The binder, a nanobody, covers a surface made of a proline-rich loop, a neighbouring strand and a charged helix on a LysR family substrate-binding domain-containing protein from Mesorhizobium. All structures and binding effects described here are computed, not measured.

Target sequence: MSAALYEHLPHLLSRLRETYPDIHPKLIEVSTNEQIAALSRSEIDIGFVHPPLGTDERLDIHGYPAEDLIAVLPDDRHTHGVTLTDIARHGLIMFPAVQGPALHARIMDTFTRAGLEVRIVQEATRALTMLSLVAAGFGAALLPRSTQRLVFQGVRYAAIADVSLPAWPLAVIAKRRPRPAIVDSVWKLLEARSDVS

Starting binder: QVKLQESGGGLVQPGESLTLSCAVSVRGLSIEYLGWYRQAPGKQREMVASIDSDGYPYYLDSVKGRFTVSRDNTKNTVKLQMNSLKPEDTAIYYCNAQAFEGSTYKPYWGQGTQVTVSS

Backbone model:
Amino acid sequence: MSAALYEHLPHLLSRLRETYPDIHPKLIEVSTNEQIAALSRSEIDIGFVHPPLGTDERLDIHGYPAEDLIAVLPDDRHTHGVTLTDIARHGLIMFPAVQGPALHARIMDTFTRAGLEVRIVQEATRALTMLSLVAAGFGAALLPRSTQRLVFQGVRYAAIADVSLPAWPLAVIAKRRPRPAIVDSVWKLLEARSDVS
Amino acid sequence: QVKLQESGGGLVQPGESLTLSCAVSVRGLSIEYLGWYRQAPGKQREMVASIDSDGYPYYLDSVKGRFTVSRDNTKNTVKLQMNSLKPEDTAIYYCNAQAFEGSTYKPYWGQGTQVTVSS
């Protein structure tokens, strides 16, 4: 599960289609550690990952602004923010640590630093699965703020009122040259992405 | 340049503690993550603990609650306090620094220090 899916990847893919319409990207959804391994074996060309990375290789890297986390809870018709105690009371729906060790640790440590015990009531690997479990009343989730772009009946999104969560770092990585020409094409688009004006 | 020098490894009994220390010499680079990786014989190297420039720690699940990573930016050191050591913690422990300089990810590694927990 990655913030890149909801904002950055669609933007990049749109620009790629406009600029290089003959390129047909293949997309796979795997964890940061799995992407690092696949990149090393040349099974992928580009990865969207959450540092720290822990590889021996020097890589090309392009950082995105870090993304805040937001709470996702069963829709109980409340409209205000929630506390970490509220989330702990619901129980936490969480991704497996191997899929994002850094983000997993930061989420769990938020509860520990607040003096809270939180129970992982279910593991899930995809945001839609987590939303379904929340809607079914299995627990609450902490997801990237961009997940709010997914309208899902039976859940509500709420800011976390009582703590400041660490931002979620996101970066794009690729092997350094030499590499397939498509990688250079994509990297050029990344470097030119200052298009907000 | 980045130079990393580990110390504090050794042989201990199960349940004992060790403190690993890494002296960090940095010139002209910003270090984003500083921490410890380990490699047991025949296994892949794995992250044990890492700490970012804001002091936020990350841990391998199997060491959480037993190990503590800390960073002293004034002394340019990173330490790993290892409590309640188990035979499965036996490995070479490497200090690691990760710099995100310009458009390049640059990892740096120390030489490693052996930690052995008797079975």

Residues are numbered sequentially along each chain, not by an antibody scheme. Every edit is to the binder, and each variant is compared with the template, the best design up to that point.

## Variant 1

With Tyr33→Phe/Tyr105→His in place, the binder is predicted to bind the target far worse. In the template, Tyr33 of CDR1 rests on target Pro51 and Pro52, while Tyr105 of CDR3 lies against target Leu53, Thr55, Leu59 and Ile61. The smaller, more polar histidine may cover that patch poorly, but the variant has no reliable pose to confirm this.

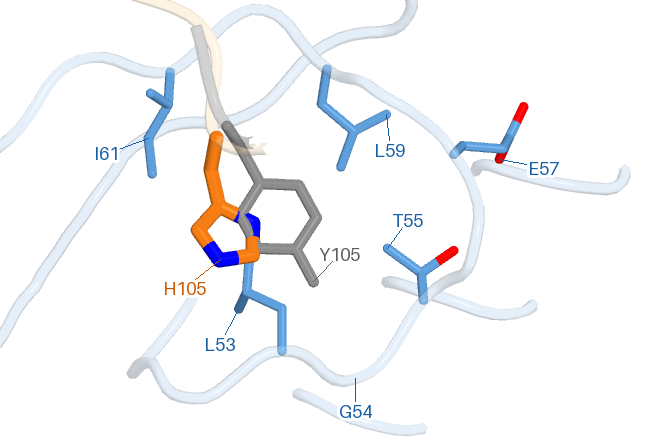
Tyr105→His near target Leu53, Thr55, Leu59 and Ile61, with the old side chain gray, the new one orange and target residues blue. Each close-up shows one of several predicted models, with close polar atoms joined by dashes; only those that persist from model to model count as bonds in the text.

## Variant 2

Owing to Phe100→Trp/Ser103→Gln/Pro107→Val, the modelled complex weakens. The pose shifts: Trp100 meets target Gly63 instead of Pro51 and Ile61, and Gln103 pairs its backbone with target Gly63 and hydrogen-bonds to Ser194. These gains may not repay the loss of Pro107's packing along target residues 55–58 and of the salt bridge from framework Arg45 to target Asp56.

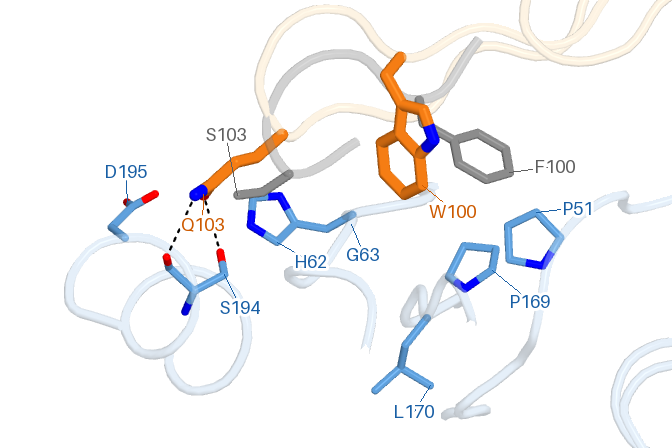
Ser103→Gln and Phe100→Trp near target Pro51, Gly63 and Ser194.

## Variant 3

Gln98→Glu/Tyr105→Leu renders the binder far less potent in the prediction. Gln98 in CDR3 normally hydrogen-bonds to the backbone of target Leu53, which Tyr105 also touches. No dependable pose emerges, although a second setback on replacing Tyr105 suggests that its ring matters.

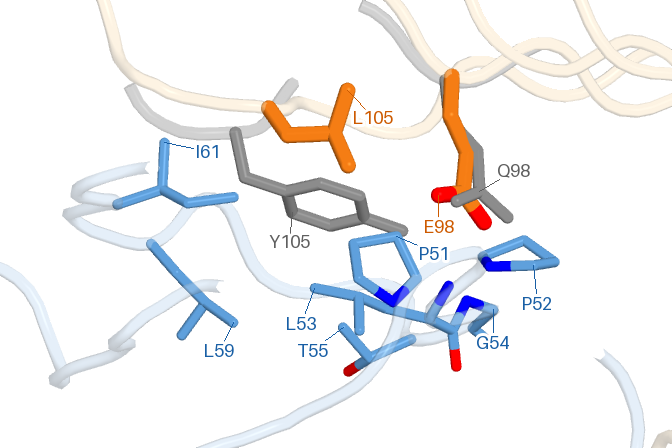
Tyr105→Leu and Gln98→Glu near target Pro52, Leu53 and Ile61.

## Variant 4

With Gln98→Glu/Ser103→Gln/Thr104→Ile in place, the binder is expected to bind better. Glu98 hydrogen-bonds to the backbone of both target Leu53 and Gly54, plausibly because a carboxylate is a good acceptor for backbone amides. Gln103 keeps the backbone pairing with target Ile61 and adds contact with Glu191, while Ile104 trades a hydrogen bond to target Arg176 for packing. All three edits enter the template.

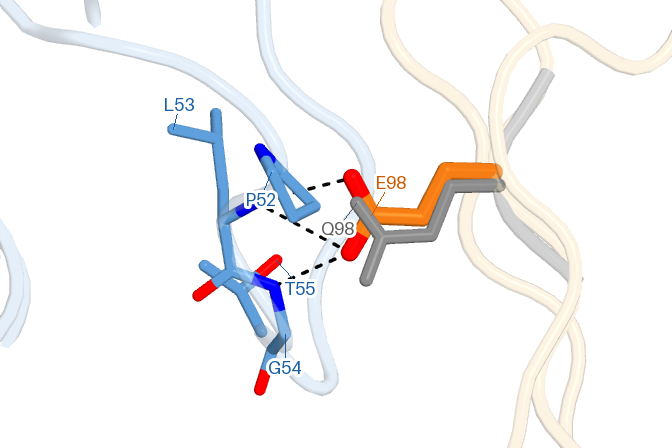
Gln98→Glu beside target Pro52, Leu53 and Gly54.

## Variant 5

Owing to Tyr58→Phe/Pro107→Val, the predicted complex strengthens. Phe58 in CDR2 gives up a hydrogen bond to target Arg106 and settles on Pro52 and Ala102, a nonpolar site that should suit a bare ring. Binder Asp54 gains a salt bridge to that arginine. Val107 makes only glancing contact, and the pose shifts so that binder Gln103 and Tyr105 pair their backbones with target Gly63 and Ile61, respectively. Both edits are kept. Val107 also appears in the weaker variant 2, so its value may depend on context.

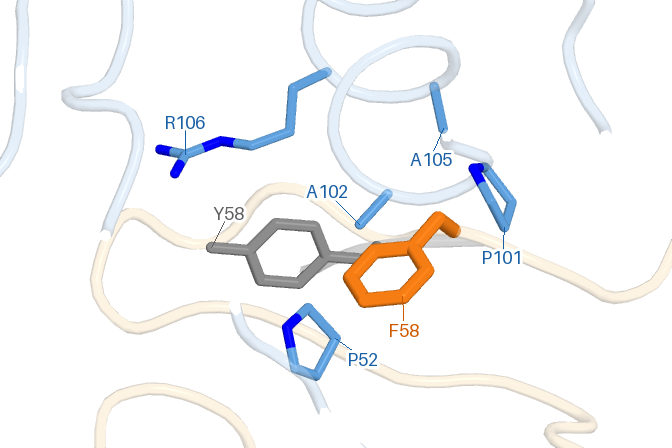
Tyr58→Phe among target Pro52, Ala102 and Arg106.

## Variant 6

Phe58→Tyr/Gln103→Ser lowers the binder's computed potency. Tyr58 touches target Pro101 in place of Pro52 and Ala102. Ser103 retains the backbone pairing with target Gly63, but seems too short for the hydrogen bonds that glutamine makes to target Ser194 and Asp195. Either loss could be responsible.

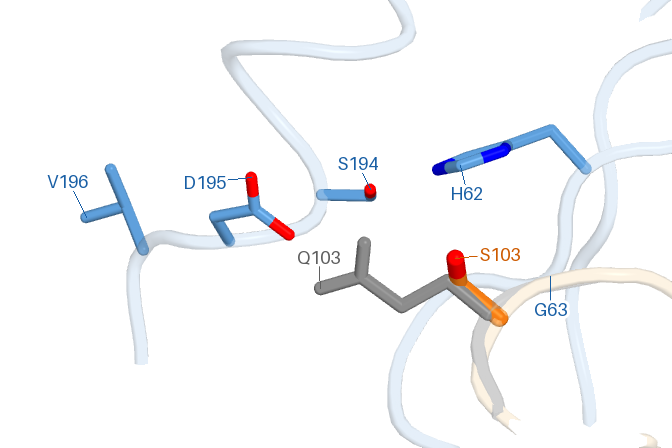
Gln103→Ser near target Gly63, Ser194 and Asp195.

## Variant 7

With Tyr33→Asp/Phe100→Tyr in place, predicted binding is much poorer. The template's Tyr33 covers target Pro51, Pro52 and Pro169, and its Phe100 touches target Gly63 and Pro169. A charged aspartate is probably a poor partner for proline rings, though no trustworthy pose is available to separate the edits.

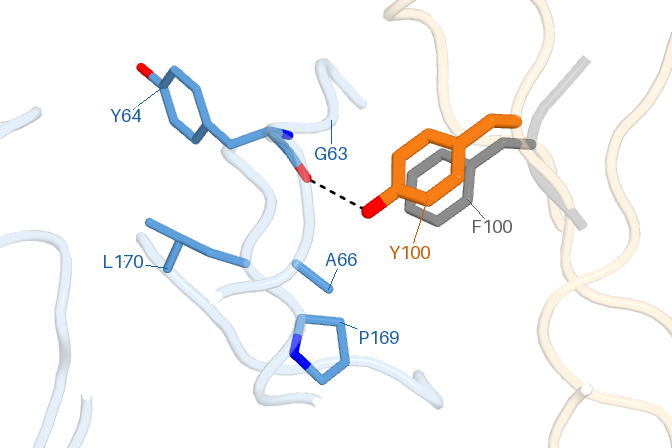
Phe100→Tyr near target Gly63 and Pro169.

## Variant 8

Owing to Tyr33→Arg/Gln103→Gly/Val107→Pro, the modelled complex weakens sharply. Arg33 touches only Pro52 of the three target prolines. Gly103 has no side chain to offer target Ser194 and Asp195, and its backbone pairs with Ile61 instead of Gly63. Pro107 regains its packing along target residues 55–58, apparently too little to compensate.

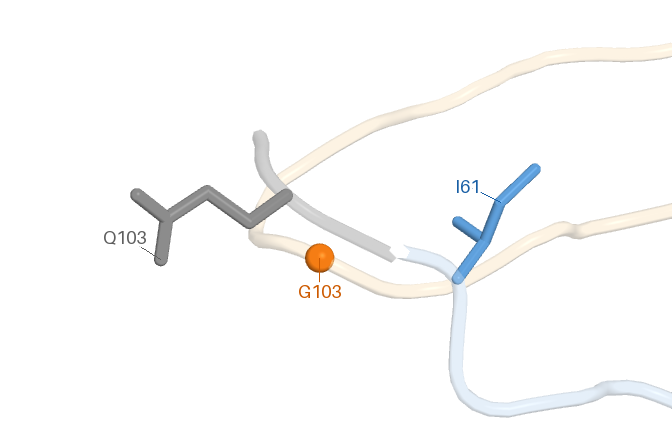
Gln103→Gly beside target Ile61.

## Variant 9

Asp54→Phe/Phe100→Asp/Tyr105→Arg renders the binder far less potent, as computed. The edits remove the acid that bridges to target Arg106 and put charges where two rings meet largely nonpolar surface, including target Pro169, Pro51, Leu53 and Ile61. Each change could be costly, but the variant cannot be placed on the target with confidence.

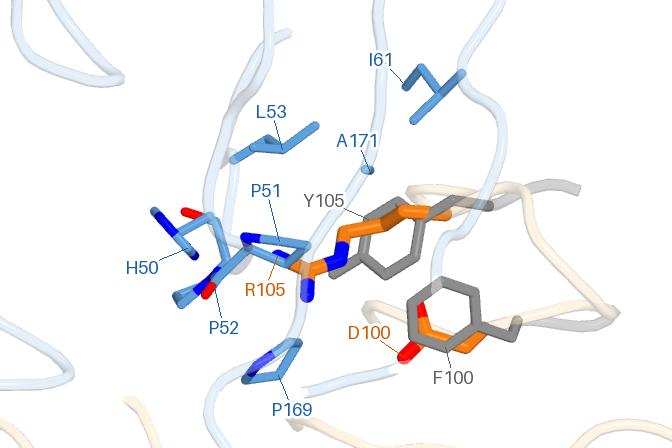
Tyr105→Arg and Phe100→Asp near target Pro51, Leu53, Ile61 and Pro169.

## Variant 10

With Asp52→Val/Tyr56→Arg in CDR2, the binder is predicted to bind worse. Val52 merely packs against target Arg106, and the salt bridges to it from both binder Asp52 and Asp54 disappear. Arg56 loses the ring's contact with target Arg106 and Asp109 and sits close to Arg113. Lost charge pairing and new repulsion are both likely contributors.

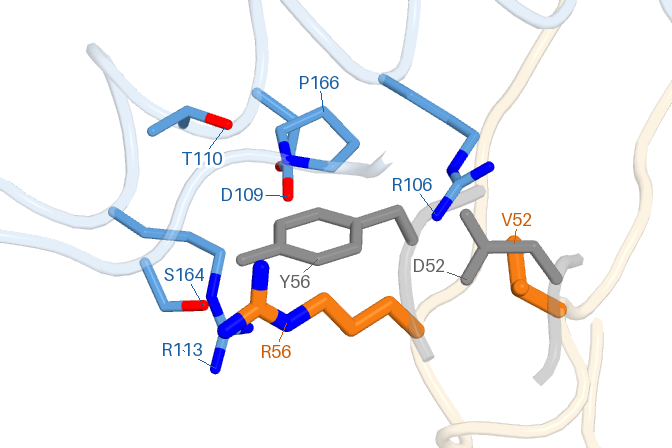
Tyr56→Arg and Asp52→Val near target Arg106, Asp109 and Arg113.

## Variant 11

Owing to Tyr56→Phe/Phe100→Trp, the computed complex strengthens. Phe56 stays on target Arg106 and Asp109 but exchanges Arg113 for Ala105, which may suit a ring lacking a hydroxyl. Trp100 keeps target Gly63 and loses Pro169, and framework Met47 gains contact with target Pro101. The contacts show no clear benefit from tryptophan itself, and both edits pass into the template together.

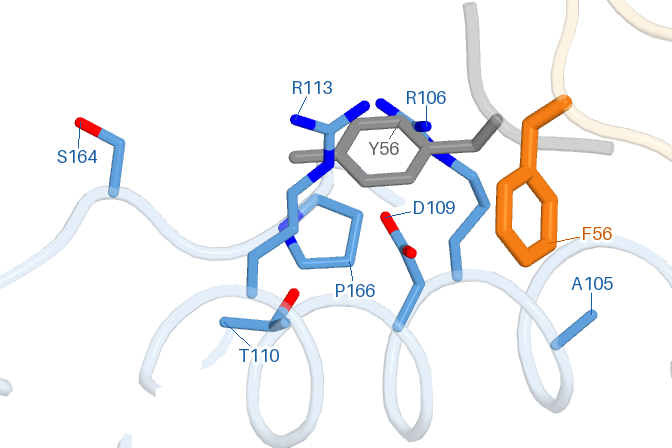
Tyr56→Phe near target Ala105, Arg106 and Asp109.

## Variant 12

Phe56→Tyr/Glu98→Arg/Gln103→Ser cuts the binder's predicted potency steeply. Arginine's side chain cannot accept hydrogen bonds as Glu98 appears to from the backbone of target Leu53 and Gly54, and serine again shortens position 103. This reading rests on the template, since the variant yields no credible pose.

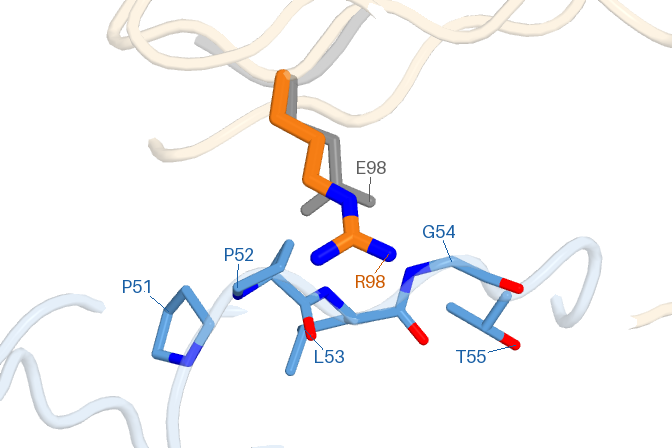
Glu98→Arg beside target Pro52, Leu53 and Gly54.

## Variant 13

With Phe56→Tyr/Tyr105→Leu in place, the binder is expected to bind less well. Tyr56 exchanges target Ala105 for Arg113 again. Leu105 preserves the packing on target Pro51, Leu53 and Ile61 and the backbone pairing with Ile61. Leucine may fill the site less fully, but the contacts do not clearly explain the decline.

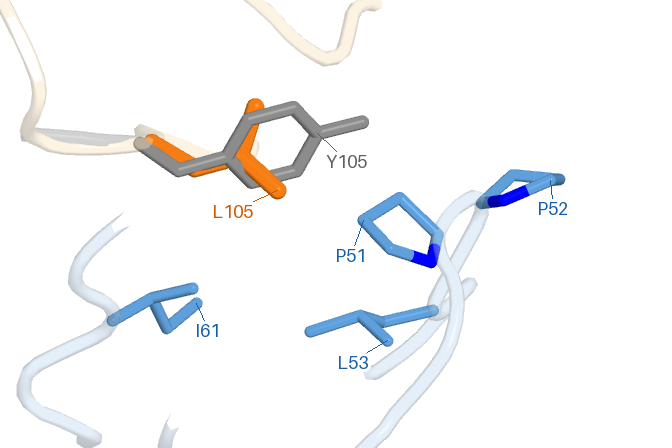
Tyr105→Leu against target Pro51, Leu53 and Ile61.

## Variant 14

Owing to Phe56→Tyr/Glu98→Gln/Gln103→Ser, the predicted complex weakens greatly. Gln98 holds the backbone of target Leu53 but no longer that of Gly54. Ser103 keeps only its backbone pairing with target Gly63, losing His62, Ser194 and Asp195. A new hydrogen bond from Tyr56 to target Arg113 seemingly falls short of offsetting these losses.

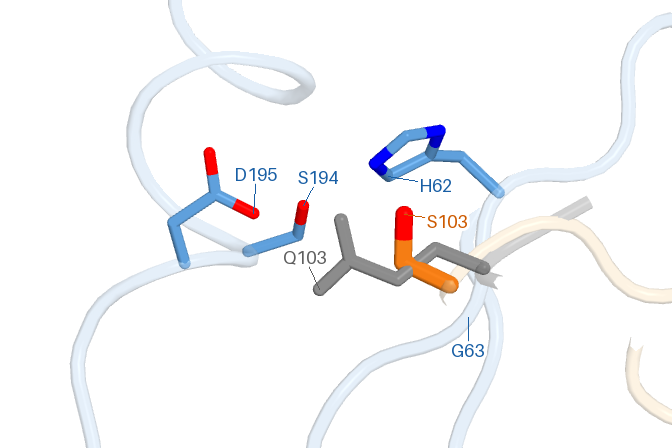
Gln103→Ser near target His62, Gly63, Ser194 and Asp195.

## Variant 15

Asp54→Tyr/Phe58→Val renders the binder far less potent in the model. Tyr54 replaces a salt bridge to target Arg106 with simple packing, and the smaller Val58 retains target Pro101 and Ala102 but misses Pro52. Binder Met47 also leaves target Pro101, and Tyr105 loses its backbone pairing with target Ile61, suggesting that the interface loosens beyond CDR2.

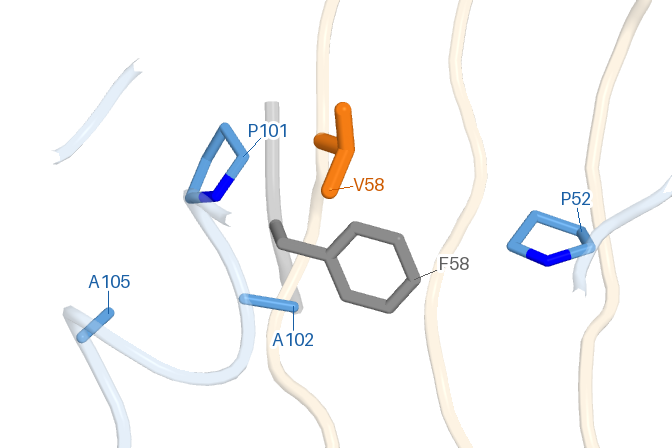
Phe58→Val near target Pro52, Pro101 and Ala102.

## Final design and target preferences

The best design is variant 11, predicted to bind far better than the start, with a confidently modelled interface. It carries Tyr56→Phe/Tyr58→Phe/Gln98→Glu/Phe100→Trp/Ser103→Gln/Thr104→Ile/Pro107→Val.

Final binder: QVKLQESGGGLVQPGESLTLSCAVSVRGLSIEYLGWYRQAPGKQREMVASIDSDGFPFYLDSVKGRFTVSRDNTKNTVKLQMNSLKPEDTAIYYCNAEAWEGQIYKVYWGQGTQVTVSS

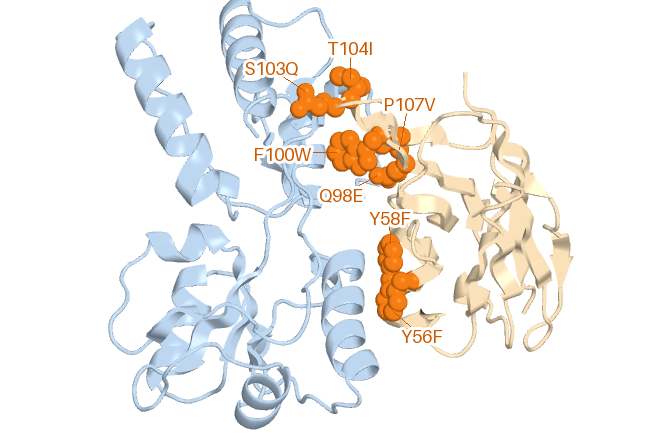
The final complex, with the target pale blue, the binder pale orange and side chains that differ from the start as orange spheres.

Because edits always come in groups, each positional preference is an inference. The predictions favor aromatic cover for the target's nonpolar surface: binder Tyr33 on Pro51 and Pro52, Phe58 on Pro52, Pro101 and Ala102, and Tyr105 on Pro51, Leu53 and Ile61. On the helix, they favor acids at binder positions 52 and 54 around target Arg106, with Phe56 alongside. Framework Arg45 supplies a further salt bridge to target Asp56.

In CDR3, they favor Glu98 against the backbone of target Leu53 and Gly54, and Gln103 pairing with target Gly63 while reaching Ser194 and Asp195. The case for Trp100, Ile104 and Val107 is less clear. The changes to avoid, judging by the predictions, are replacing Tyr33 or Tyr105, shrinking residue 58 or 103, removing the CDR2 acids, and placing arginine at binder position 56 or 98.